# A minibinder against pyridoxamine 5'-phosphate oxidase

The target was pyridoxamine 5'-phosphate oxidase from Rhodococcus.

Target sequence: MRDNPNTDDPVVPLDEDQCWDLLATGKVGRLVTVVGGRPEIYPVNYVTDDRTVYFRSGEGSKLSELAVHPQVAFEVDEIREDSAWSVVLHGHARILRSFDDAARIDALGLSPWVPTPKYDYVALTATDLTGMQLTLVKR

Starting binder: DEFFFEGIEKMTPEELFEKFLEYAREHFGDKVVKEFEKIGKKVLKSLEKTGNEDPIHVFFWFRLLLRLAQ

Predicted structure:
Amino acid sequence: MRDNPNTDDPVVPLDEDQCWDLLATGKVGRLVTVVGGRPEIYPVNYVTDDRTVYFRSGEGSKLSELAVHPQVAFEVDEIREDSAWSVVLHGHARILRSFDDAARIDALGLSPWVPTPKYDYVALTATDLTGMQLTLVKR
Amino acid sequence: DEFFFEGIEKMTPEELFEKFLEYAREHFGDKVVKEFEKIGKKVLKSLEKTGNEDPIHVFFWFRLLLRLAQ
Repeated sequence: MRDNPNTDDPVVPLDEDQCWDLLATGKVGRLVTVVGGRPEIYPVNYVTDDRTVYFRSGEGSKLSELAVHPQVAFEVDEIREDSAWSVVLHGHARILRSFDDAARIDALGLSPWVPTPKYDYVALTATDLTGMQLTLVKR
Repeated sequence: DEFFFEGIEKMTPEELFEKFLEYAREHFGDKVVKEFEKIGKKVLKSLEKTGNEDPIHVFFWFRLLLRLAQ
């Protein structure tokens, strides 16, 4: 019975470069906001570029929440055949309203199933990242 | 219903582990709960060794473990 890459430590920390490499492979993350001590978790489709996370928001009440409380967390994970990983990013949300920004972000691969200028785009810049990898044992 | 609760961002890793086990006891059988105790302790020990005890990350790790059992 053997864990990869370490048989005694199934949870292995990831450095910042590894975290960004893994974030670049994902498509859905979980945005975490805390208002009045109550966390909320929202699945968002995202892309990364230049160590910045971008996602669209189509819900106006969540946008007003981000404008008032821009400090958020963002998590992405993936279960693979013989491993799983999770990256948590703490950072600041900034709402983007320019058509040039929207077009650039859509070109990065954040294609909506309904293209519309009504969506607001959010840029999430990291203040820190933490990442871990779990080695899975096949069943 | 869902593994989620108020004050996650302020909890210690040990408090989060207790919440994880509490949820596990409510939703899984004794054998699975024993495995969760073992794996969860390894997760906590690994996070302690690296100095990475961010409560949001700990919460999502326990959430990930629950997903693997479902």

All structures and binding effects described here were predicted by computation, not measured in a laboratory.

## Helix 3 and the N-terminal loop

Introduced into the starting binder, L64→Y produced a large loss in predicted binding. The helix 3 leucine had rested against target I79, whereas the variant could not be placed reliably on the target. The phenol ring may have been too bulky.

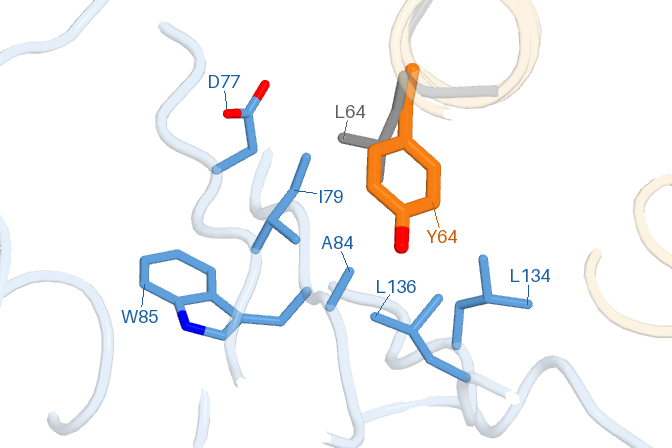
L64→Y overlaid on the earlier pose near target I79, A84 and W85, with the old side chain gray, the new one orange and target residues blue. Dashes in these pictures mark polar contacts in a single prediction; the text counts only contacts that most of the models share.

E9→L pushed predicted binding sharply upward. In the binder's N-terminal loop, glutamate had touched only target V34; leucine also reached G37 and P39, a nonpolar patch that probably suited it better than a carboxylate. Binder E2, F4 and I8 gained contacts with target I41, V32 and P39, respectively, while binder F59 left I41. This variant became the working design.

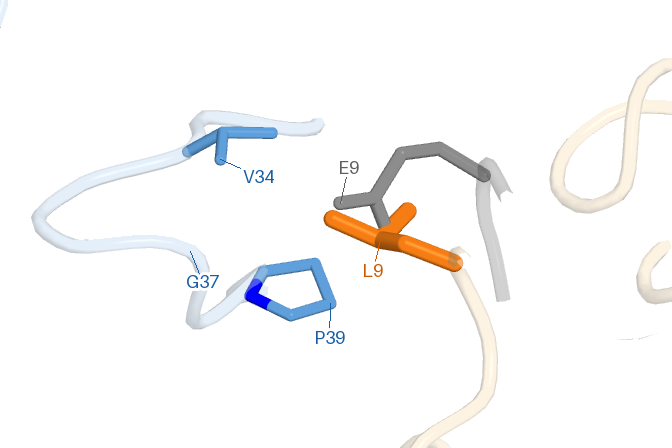
E9→L beside target V34, G37 and P39.

After F3→L, the binder showed about the same computed affinity as the working design. The loop phenylalanine had only grazed target I41, and leucine found no lasting partner, suggesting that the position contributed little. The mutation was not kept.

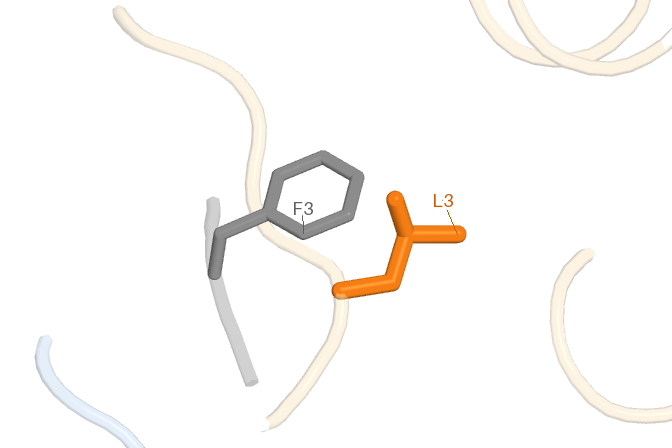
F3→L, with no target residue near enough to be drawn.

Introduced into the working design, K38→V/I56→Y/R63→I caused a large loss in modelled binding. Binder K38 and R63 had lain near the like charges of target R139 and R30, while I56 fitted against target V32, A73 and H90. No dependable complex emerged. Crowding by tyrosine could have outweighed any relief of repulsion, but the mutations were not tested separately.

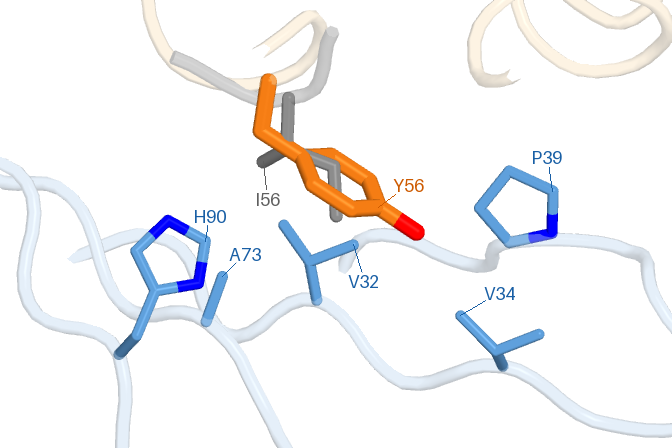
I56→Y among target V32, A73 and H90.

## The end of helix 3 and its partners

W61→H/L68→F moved predicted binding upward. Binder W61 had covered target W85, S86 and M132; histidine kept M132, met G131 and hydrogen-bonded to T130. At binder position 68, phenylalanine gave up target I79, kept A84 and L136, and added D82, S83, L134 and T135. Either the hydrogen bond or the broader packing may have helped, and both mutations were carried forward.

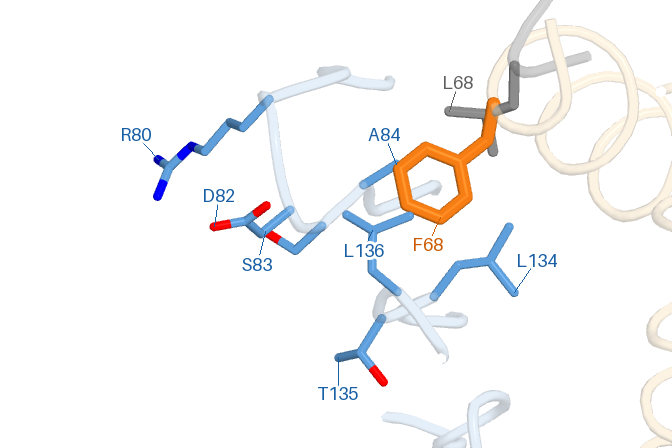
L68→F beside target D82, S83, A84 and L134 to L136.

After I39→L, computed affinity fell below that of the working design. Both isomers touched target P10 from helix 2, so the contacts did not explain the loss.

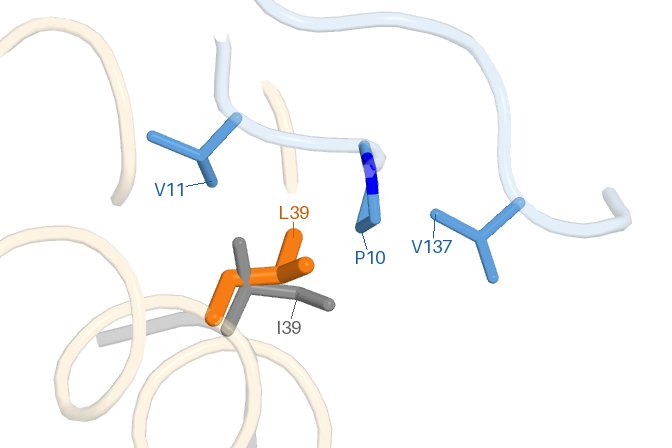
I39→L near target P10, V11 and V137.

Placed in the working design, F68→Q produced a loss in predicted binding. Glutamine retained target A84, L134 and L136 but not D82, S83 or T135. Its polar amide was probably a poor match for the hydrophobic neighbours that remained.

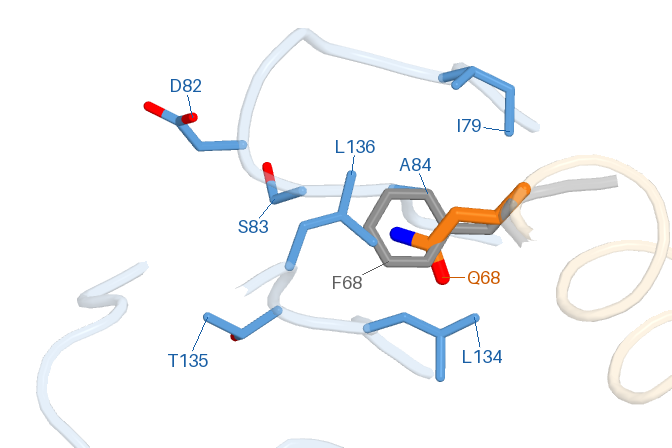
F68→Q with target D82, A84, L134 and L136.

F4→I/R63→Q/R67→M drove modelled binding steeply downward. Binder F4 had lain against target V32, P39 and I41, and both arginines had formed salt bridges with target D77. The variant had no trustworthy binding position. Removing the ring, the charge pairs or both may have been responsible.

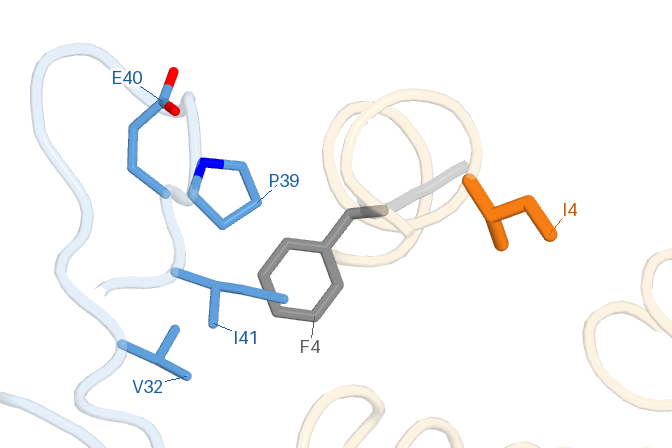
F4→I overlaid on the earlier pose, beside target V32, P39 and I41.

After L65→F, the binder showed a large loss in predicted affinity. Phenylalanine preserved the leucine's contact with target L134 and added V11, while binder F68 lost target T135. The ring may have disturbed the seating of helix 3 despite reaching more of the target.

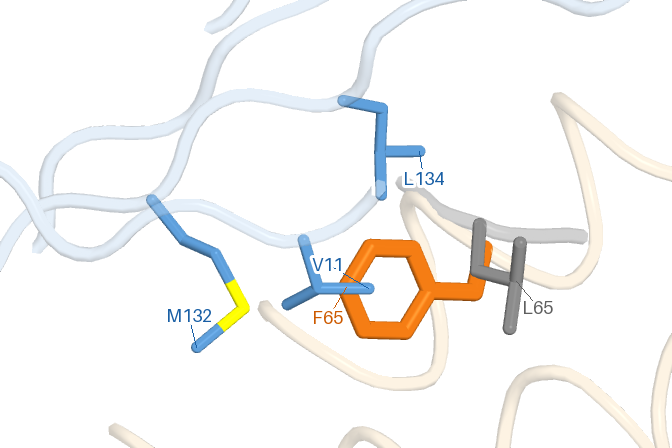
L65→F near target V11, M132 and L134.

Introduced at the same position, L65→Y also produced a large loss in computed binding. Tyrosine still met target L134, but binder V43 parted from target M132, and binder H57 lost its packing with target H90 and its hydrogen bond to D128. Together, these variants suggested that position 65 accommodated aromatic rings poorly, and leucine stayed.

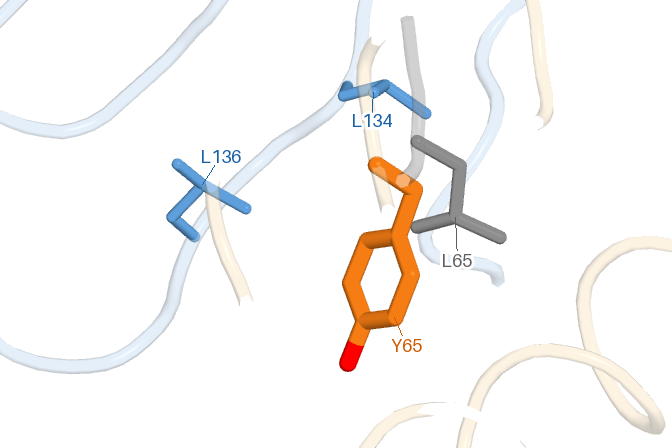
L65→Y beside target L134 and L136.

## The central strands

Basically, E35→Q/N52→K left predicted binding where it was. Binder position 35 had no persistent partner in either form. Lysine at 52 still touched target T130 without the asparagine's hydrogen bond, which therefore seemed dispensable. Neither mutation was retained.

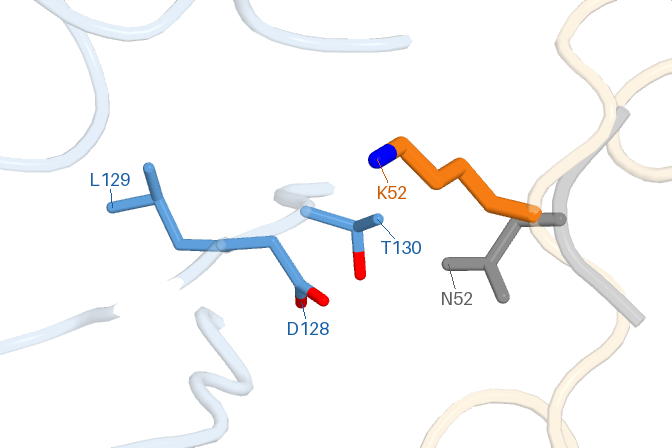
N52→K near target D128, L129 and T130.

After F60→A, modelled affinity dropped far below that of the working design. This helix 3 phenylalanine had spanned target V32, E75 and V88, whereas alanine reached only E75. A methyl group probably left the hydrophobic surface of the valines unfilled.

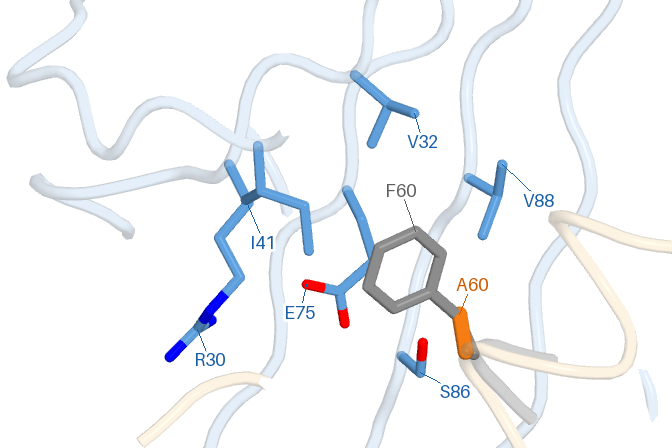
F60→A among target V32, E75 and V88.

Introduced into the working design, T50→Q/D54→N/H57→T produced a gain in predicted binding. Binder H57 had hydrogen-bonded to target D128 and T130; the smaller threonine bonded to H90 instead and still lay against V88 and T130. Binder N54 kept the aspartate's hydrogen bond to H90 without its charge, and Q50 only brushed target P13 and T130. Elsewhere, binder L64 gained target M132, while binder H61 lost its bond to T130. Better polar pairing around H90 was a plausible cause, though no single mutation could be credited. All three were carried forward.

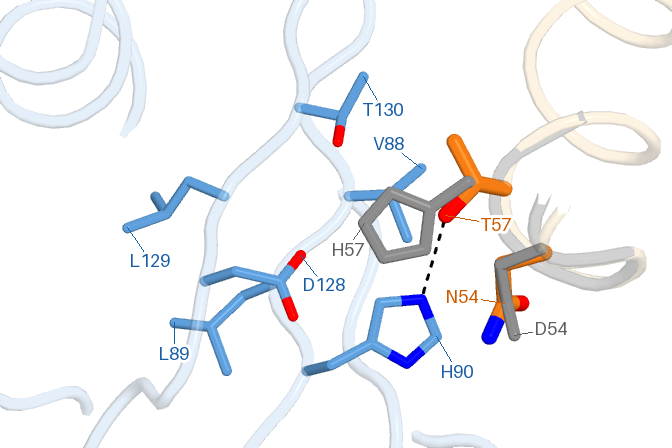
H57→T/D54→N around target V88, H90, D128 and T130.

## The charged patch and neighbouring surfaces

F4→A/R63→D/R67→M pushed computed binding downward. Binder D63 formed a salt bridge with target R30 but now faced the like charge of D77, reversing the arginine's situation. Binder M67 kept target I79 and lost the bridge to D77, and A4 lacked the ring's contacts with target V32, P39 and I41. The new charge pair apparently did not repay these combined losses.

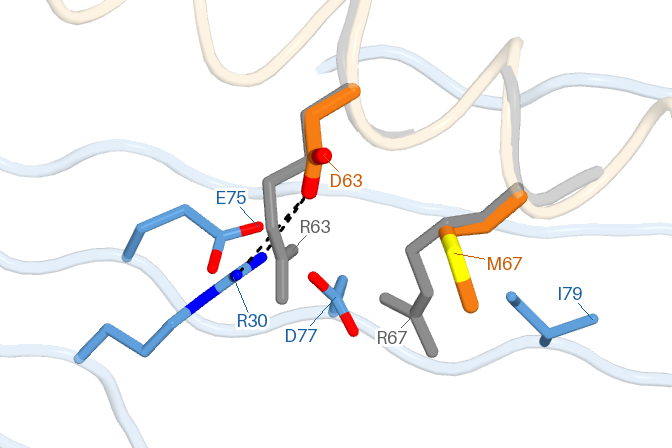
R63→D/R67→M near target R30, D77 and I79.

After Q50→M/F60→N, the binder showed a large loss in expected affinity. Methionine settled more closely against target P13 and T130, but asparagine kept only E75, abandoning R30, V32 and V88. Given the earlier alanine variant, the missing ring was the likelier cause.

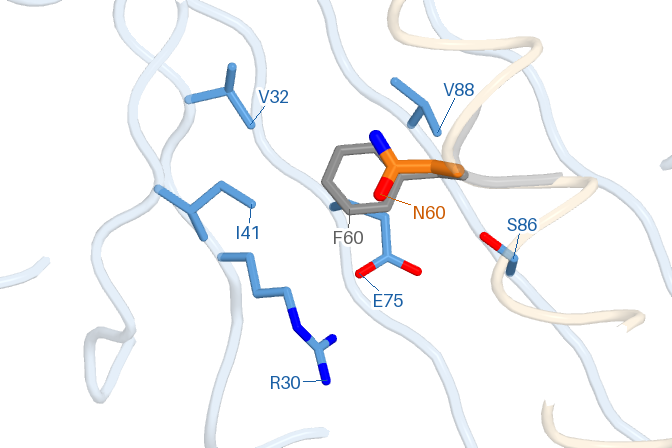
F60→N among target R30, V32, E75 and V88.

Introduced into the working design, K42→M/F68→V produced essentially no net change in predicted binding. Methionine touched target P10 as lysine had. Valine held target L134 and L136 and gained I79, while releasing D82, S83, A84 and T135. Hydrophobic character may thus have mattered more than size at position 68, unless methionine masked a loss. The pair was not adopted.

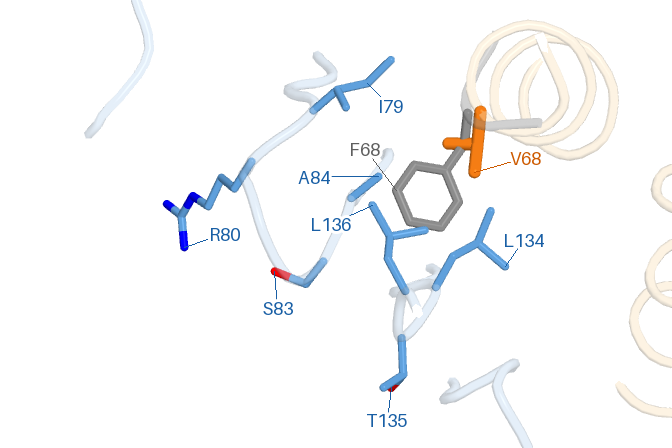
F68→V beside target I79, L134 and L136.

## The whole interface

The best design carried E9→L/T50→Q/D54→N/H57→T/W61→H/L68→F. It was predicted to bind far better than the starting binder, with a confidently modelled interface.

Final binder: DEFFFEGILKMTPEELFEKFLEYAREHFGDKVVKEFEKIGKKVLKSLEKQGNENPITVFFHFRLLLRFAQ

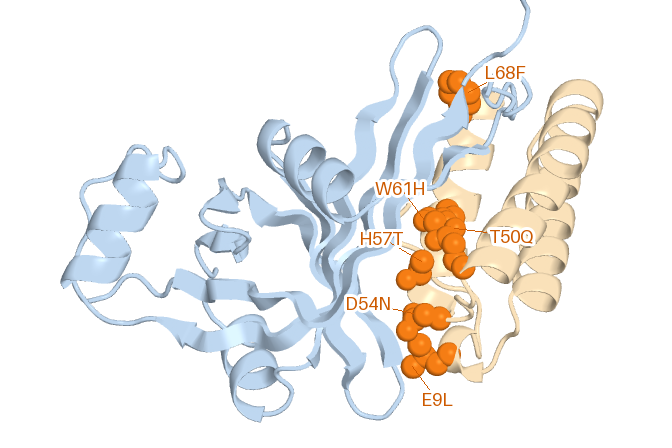
The final complex, with the target pale blue, the binder pale orange and side chains that differ from the start as orange spheres.

The predictions favored hydrophobic cover for the target's strands: binder F60 over target V32 and V88, leucine at position 9 against target V34 and P39, and a nonpolar residue at 68 beside target L134 and L136. Among polar contacts, they favored binder N54 and T57 bonded to target H90, and R63 and R67 paired with target D77. The support for those residues, as for binder F4, I56 and H61, came only from combined mutations.

They disfavored a small or polar residue at binder position 60, tyrosine at 64, phenylalanine or tyrosine at 65, glutamine at 68 and leucine in place of I39. Added bulk was not enough to improve modelled binding, and at both 64 and 65 leucine was preferred to every ring tried.